A binder for this site on an ABC transporter ATP-binding protein from Bacillota had to cover nonpolar side chains on a helix and the neighbouring strands while accommodating the charged and polar groups around them. Burying hydrocarbon is generally favourable, but burying a polar group without a partner is costly. The starting design was a 65-residue minibinder that met this mixed surface with two helices.

Target sequence: MLSKAQVVKTRKAIERLYTHTCTVVIKQKVKKADHSTSFTETKLFENQPCRLSFSNVSVVNEISHASLKEQEVKLFISPEINIEEGSKIIVNHDGIESLFSKSGIPAVYPTHQEIKLDVFKDWA

Starting binder sequence: MSEEEKKEKTVATLRLLIGIIRGQIAAFPGLSEKDRRELEDLVASYKRLAKAVEDDIEEKRRRRQ

Co-folded model of the target and the binder:
């Protein structure tokens, strides 16, 4: 178990690894007087330091019993950045811009949070 | 210190910290299952972060060679 001093020191060290940036966008529905619906996009967080990670994981095919490799995308970011379900997550990583959505519940620790990402396809 | 050296130092710090936490798990037989799992999950998260940075360093070295 980490002491308070160890948490502070570890958090500062991890923050040096956050050389990518992310912008978190939500879509808000606006109903107009003429019965039409329109949408606005609102940036809740902009250019937040983060680390994007791609890894290969083995998945067992239950029908064939064969091992398959799938790519898993993780975001490491400050634990205070709250990313809501349905958000578009725009990550700039080494000059490349990629769009993601949040997958599942974040793992939150005193030193960081770790969020599984899916490729962003469409607004929910 | 170069950006690469800073990353390497941080990875080394994470790996040392992993060892300390594992030693704490082994030393406390009264640790609840919930608390043990939380510490193991934290260790796993540090390992994934360290691996991601190590891979990034290695990829950038290959590009320069």
């Amino acid at each position: 178990m980490l002491s308070k001093a160890q948490v502070v020191k570890t958090r500062k060290a991890i923050e040096r690894l956050y050389t990518h940036t992310c912008t978190v966008v939500i879509k808000q529905k606006v109903k107009k007087a003429d019965h039409s619906t329109s949408f606005t996009e609102t940036k809740l967080f902009e250019n937040q330091p983060c680390r994007l990670s791609f890894s290969n994981v083995s998945v067992v095919n239950e029908i064939s019993h064969a091992s398959l490799k799938e790519q898993e995308v993780k975001l490491f970011i400050s634990p205070e950045i709250n990313i809501e379900e349905g958000s578009k997550i725009i990550v700039n990583h080494d000059g490349i811009e990629s769009l993601f959505s949040k997958s599942g519940i974040p793992a939150v620790y005193p030193t960081h949070q770790e969020i599984k990402l899916d490729v962003f396809k469409d607004w929910a | 210190m170069s950006e690469e050296e800073k990353k390497e130092k941080t990875v080394a710090t994470l790996r040392l910290l992993i060892g300390i936490i594992r030693g704490q798990i082994a030393a406390f037989p009264g640790l609840s299952e919930k608390d043990r799992r939380e510490l193991e999950d934290l260790v796993a998260s540090y390992k994934r972060l360290a691996k991601a940075v190590e891979d990034d360093i290695e990829e950038k070295r290959r590009r320069r060679q």

All structures and binding effects described here were computed, and none was measured. Each mutant was built from and compared with the current lead, initially the starting design.

## Mutant 1: L49F

L49F was inferior by the score and was dropped. Binder L49, on helix 2, had rested against target I14, L17 and F76. Phenylalanine kept these partners and reached target Y18, but binder Y46 lost touch with target I14, so the ring may have disturbed its neighbour.

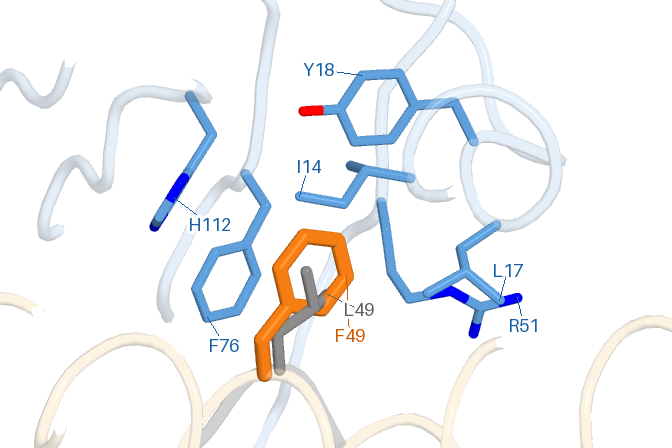
L49F among target I14, L17, Y18, R51 and F76, with the old side chain gray, the new one orange and target residues blue. These views use one predicted model apiece and draw its polar contacts as dashes; the text goes by what most predictions agree on, which may be fewer bonds.

## Mutant 2: I21K+L49F

I21K+L49F was superior by the score and became the current lead. On binder helix 1, K21 preserved isoleucine's contact with target L2 and added a hydrogen bond to the backbone of target M1. Binder F49 now reached target R51 as well as Y18. Elsewhere, binder V11 met target L17, while binder L14 left target I14. Since L49F alone had been inferior, lysine apparently helped in this combination.

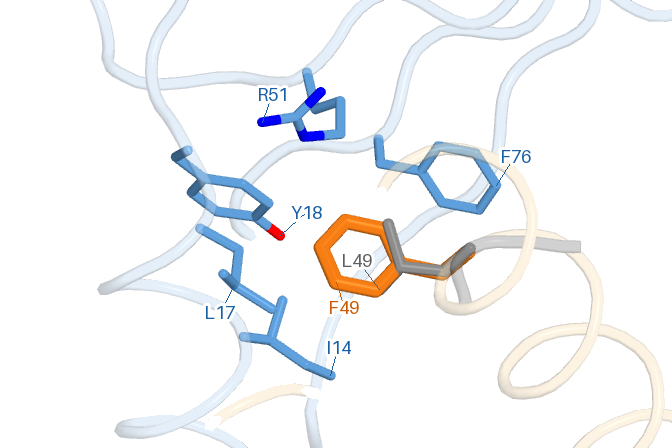
L49F beside target I14, L17, Y18, R51 and F76.

## Mutant 3: Y46L

The score rated Y46L superior, making it the current lead. Leucine, on binder helix 2, still lay against target T10 and H112 but gave up tyrosine's contact with I14 and hydrogen bond to T111. Binder T10, L14 and L17 gained contacts with target R16, I14 and K9, respectively. The smaller side chain probably let helix 1 settle more closely.

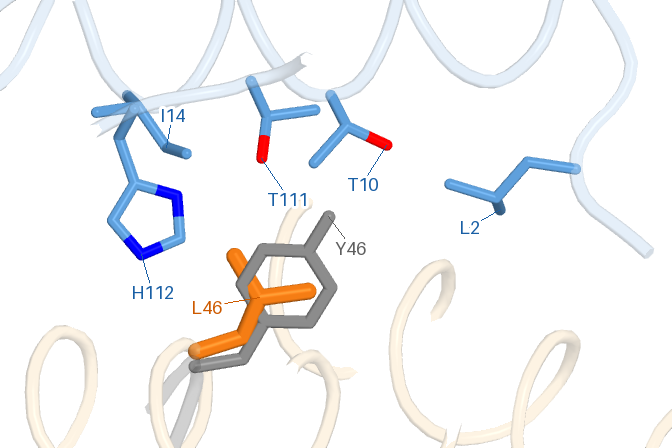
Y46L near target T10, I14, T111 and H112.

## Mutant 4: Q24Y+S45R

Q24Y+S45R was far inferior by the score and was discarded. Binder Q24 had only grazed target M1 and Q6, whereas binder S45 had sat against target Y109 and hydrogen-bonded to H112 and E114. The mutant could not be placed reliably on the target. Arginine may have been too long for serine's niche, although neither mutation was tested alone.

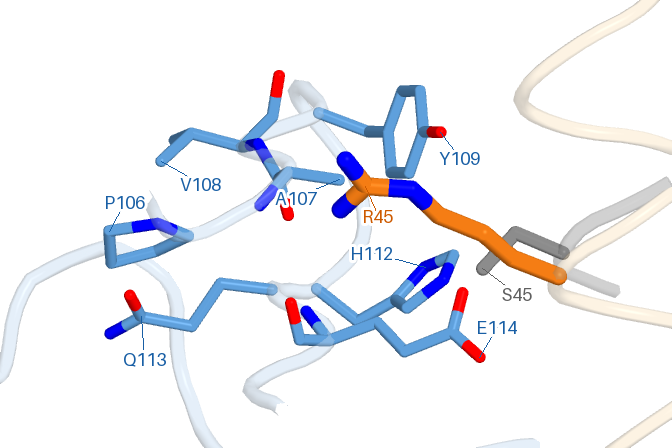
S45R, laid onto the earlier design's pose, near target Y109, H112 and E114.

## Mutant 5: D41E

D41E was level with the current lead by the score and was not kept. Both acids at this helix 2 position made a backbone hydrogen bond with target Y109, which may explain why side-chain length mattered little.

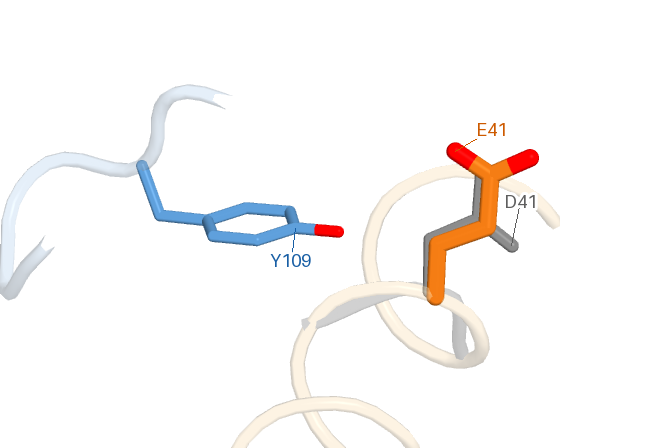
D41E next to target Y109.

## Mutant 6: F49Q

With F49Q, the design was far inferior by the score. Glutamine retained target F76 and hydrogen-bonded to H112, but abandoned I14, L17, Y18 and R51. Binder K7 and L14 also lost their hold on the target helix. A polar amide seemed a poor substitute for a ring on this largely nonpolar patch.

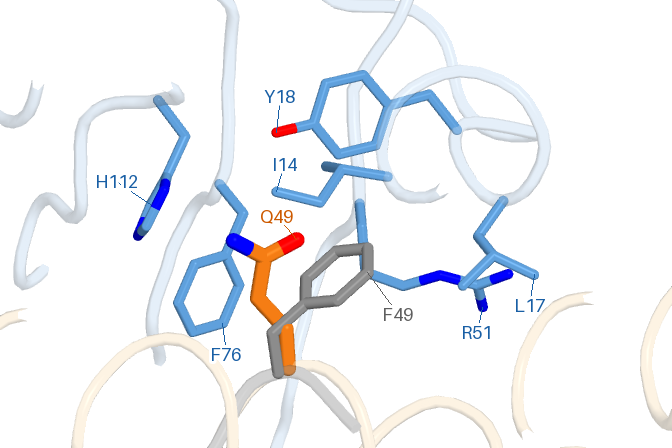
F49Q among target I14, L17, Y18, R51, F76 and H112.

## Mutant 7: K60R

The score was essentially unchanged by K60R, so lysine stayed. Either residue, near the end of binder helix 2, formed a salt bridge with target D94, suggesting that the two positive groups served equally well.

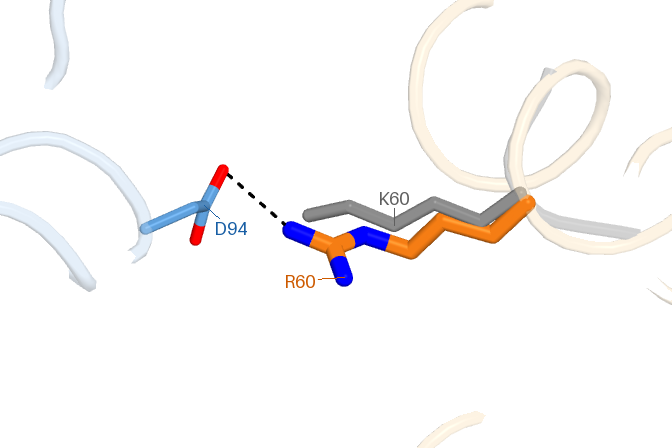
K60R opposite target D94.

## Mutant 8: F49Y

F49Y scored on a par with the current lead and was not adopted. Tyrosine preserved all of phenylalanine's packing and added a hydrogen bond to the backbone of target I14. That bond perhaps only repaid the cost of removing the hydroxyl from water.

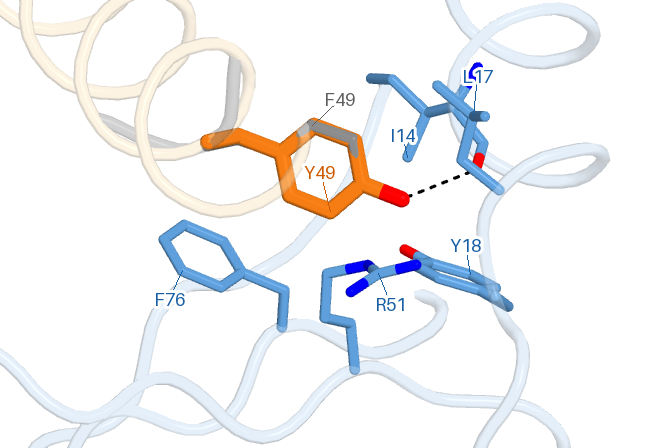
F49Y beside target I14, L17, Y18, R51 and F76.

## Mutant 9: L17E+L42F

The pair L17E+L42F was inferior by the score. On binder helix 1, E17 formed a salt bridge with target K9 but lost leucine's packing against target T10. On helix 2, F42 extended leucine's contacts with target L2 and Y109 to P110, T111 and H112. Binder K21 gained a hydrogen bond to target T10, and binder D41 lost its bond to Y109. Placing a charge at position 17 may have been costly, but the two effects could not be separated.

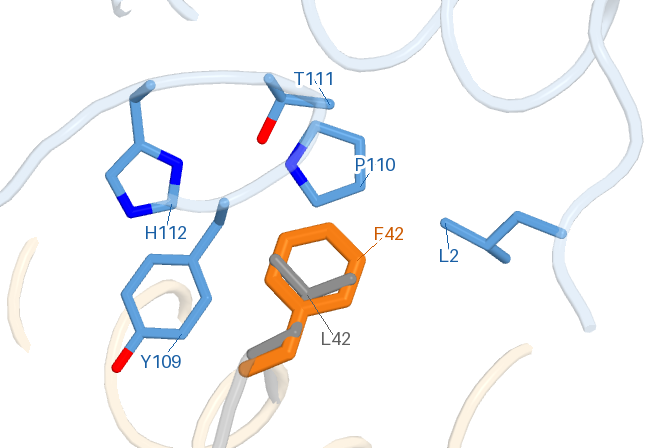
L42F against target L2, Y109, P110, T111 and H112.

## Mutant 10: T10Q+L17V

By the score, T10Q+L17V was inferior. Binder Q10 kept target R16 and L17 but lost A13, while binder V17 merely brushed target L2 and T10, where leucine had packed against K9 and T10. New contacts from binder T13 to target K9 and binder L14 to target A13 apparently did not compensate. Either mutation could have loosened helix 1.

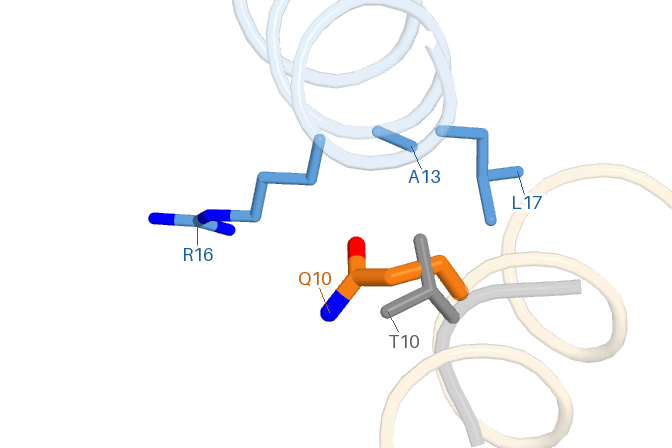
T10Q near target A13, R16 and L17.

## Mutant 11: R48M

R48M also proved inferior by the score. Binder R48, on helix 2, had formed a salt bridge with target E114 while lying close to the positive K74. Methionine removed that repulsion and packed against target K74 and F76, yet the lost salt bridge seemed to matter more.

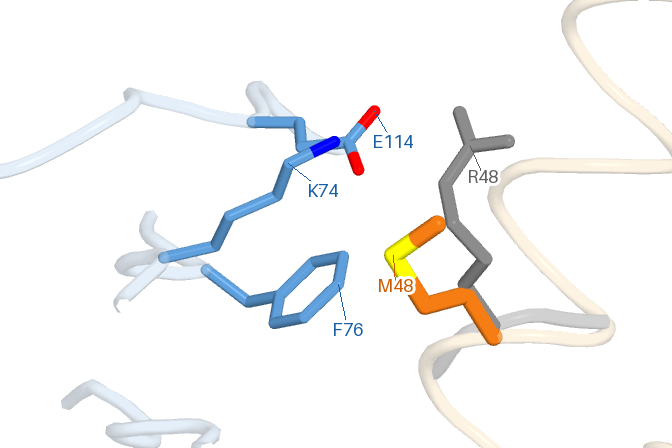
R48M among target K74, F76 and E114.

## Mutant 12: F49L

Restoring leucine with F49L gave a design inferior by the score. Leucine held target I14, R51 and F76 but not L17 or Y18, and binder K7 and L14 lost their contacts with the target helix. Although the starting design had fared better with leucine, the ring was preferred once K21 and L46 were present, suggesting that its value depended on its surroundings.

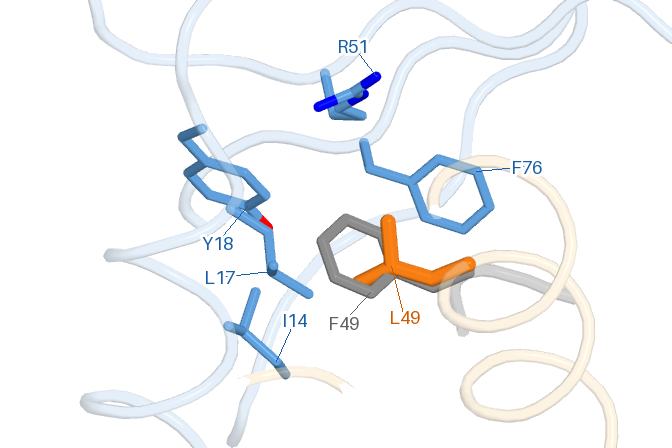
F49L beside target I14, L17, Y18, R51 and F76.

## Mutant 13: L17F

L17F made no real difference to the score, and leucine remained. The binder's new ring kept target T10 and exchanged K9 for L2 and Q6, while binder L46 lost target T10. These gains and losses may have cancelled.

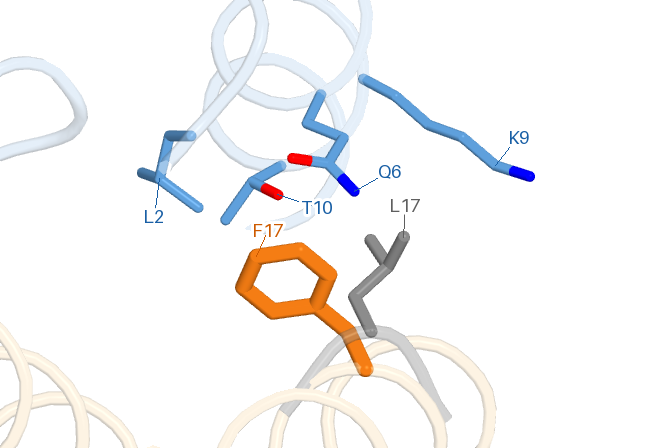
L17F near target L2, Q6, K9 and T10.

## Mutant 14: D35M+F49L

The score found D35M+F49L inferior. Binder M35, early in helix 2, packed against target M1, which aspartate had scarcely reached. Binder L49 again lost target L17 and Y18, and binder K7 and L14 again lost their contacts. The result resembled F49L alone, so methionine evidently did not make up for the missing ring.

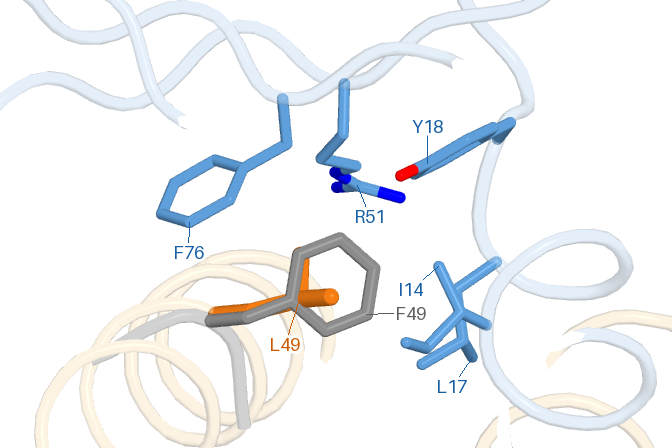
F49L, from the double mutant, beside target I14, L17, Y18, R51 and F76.

## Mutant 15: K21E

K21E was comparable to the current lead by the score and was not retained. Glutamate still lay against target L2 and added a hydrogen bond to target T10. Binder L14, L39 and D41 gained packing with target A13, L2 and Y109, respectively, without evident benefit. A positive charge at binder position 21 therefore seemed unnecessary.

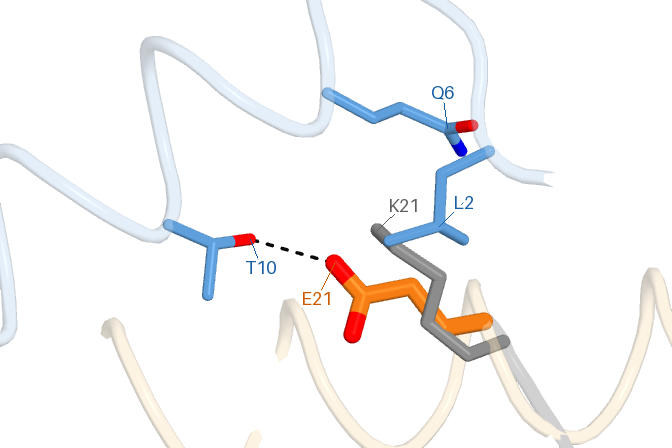
K21E near target L2, Q6 and T10.

## Mutant 16: V53L

V53L was far inferior by the score. Binder V53, a helical turn beyond F49, had nestled against target L17 and R51. With leucine, no dependable binding arrangement emerged. The longer side chain may have overfilled a tight space, though there were no new contacts to confirm this.

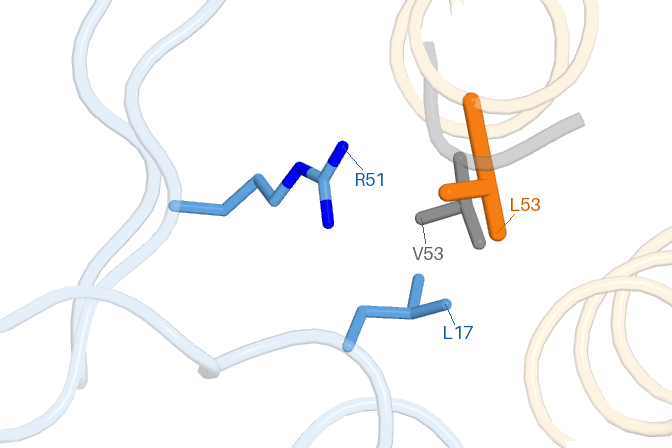
V53L by target L17 and R51.

## Mutant 17: T10K+L17V

T10K+L17V came out inferior by the score. Binder K10 lost target A13 while keeping R16 and L17, binder V17 held only target T10, and binder L14 lost target I14. Lysine beside target R16 may have been unfavourable, but L17V was shared with the inferior T10Q pair and was an equally plausible cause.

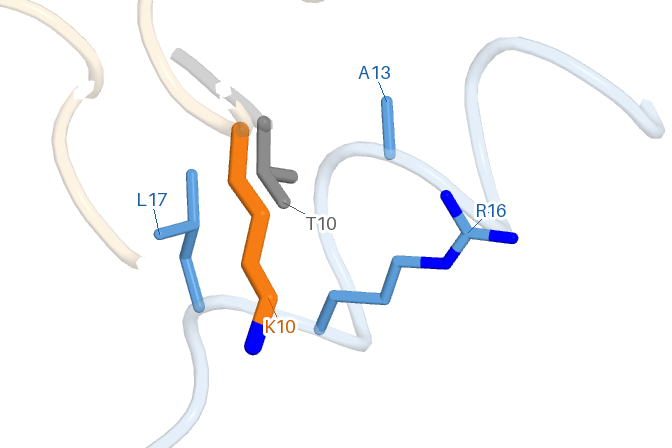
T10K near target A13, R16 and L17.

## Mutant 18: K21I+Q24L

The score barely distinguished K21I+Q24L from the current lead, which stayed in place. Binder I21 packed against target L2 as lysine had, and binder L24, like glutamine, only skimmed the target near Q6. Binder L42 lost target L2. Lysine's earlier apparent benefit thus seemed to depend on context, unless Q24L masked its loss.

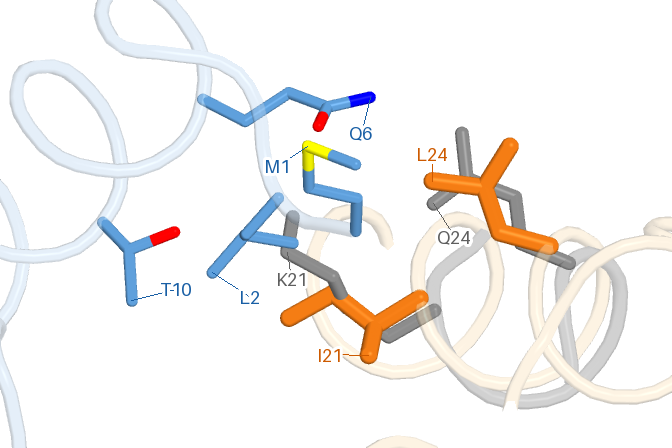
K21I+Q24L near target M1, L2, Q6 and T10.

## Mutant 19: L42Y

L42Y was superior by the score and became the current lead. Tyrosine kept leucine's contacts with target L2 and Y109, spread across P110, T111 and H112, and hydrogen-bonded to T111. This apparently outweighed the loss of binder D41's backbone bond to target Y109. Phenylalanine had reached the same residues, but only alongside L17E, so the hydroxyl's own contribution remained uncertain.

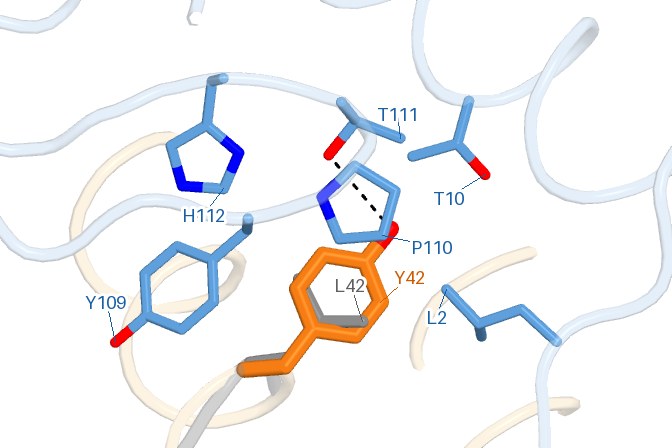
L42Y against target L2, Y109, P110, T111 and H112.

## The resulting design

The best design overall carried I21K+L42Y+Y46L+L49F. It was far superior to the starting design by the score, and its interface was predicted with confidence.

Final binder sequence: MSEEEKKEKTVATLRLLIGIKRGQIAAFPGLSEKDRRELEDYVASLKRFAKAVEDDIEEKRRRRQ

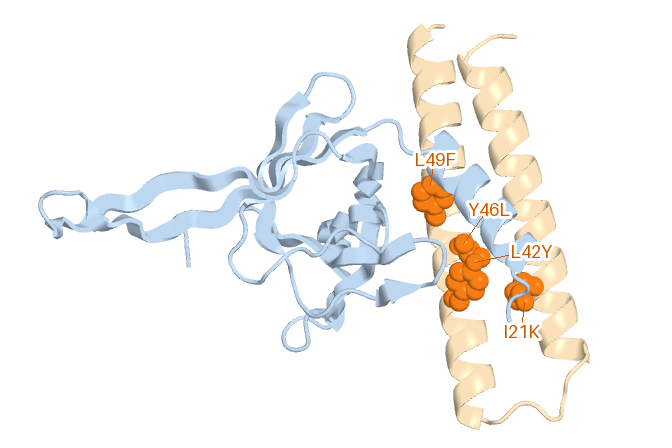
The whole final complex, with the target pale blue, the binder pale orange and side chains that differ from the start as orange spheres.

The predictions favored a binder anchored by helix 2. In the improved designs, position 49 needed an aromatic ring, phenylalanine or tyrosine, over target I14, L17, Y18, R51 and F76. Tyrosine at binder position 42 suited the target stretch from Y109 to H112. Around these rings, modest side chains were preferred: leucine over tyrosine at 46, and valine over leucine at 53.

At the polar margin, the predictions supported keeping binder R48 opposite target E114 and, less directly, S45 against H112 and E114. Lysine or arginine at binder position 60 paired with target D94. On binder helix 1, T10 and either leucine or phenylalanine at 17 were the safest choices, while position 21 tolerated either charge.

The clearest mutations to avoid for predicted binding were F49Q and V53L, followed by F49L and R48M. Q24Y+S45R, which fared very poorly, and the pairs that shortened or charged binder L17 were disfavored only as combinations. Extra contacts often brought no predicted gain, especially when others were lost nearby.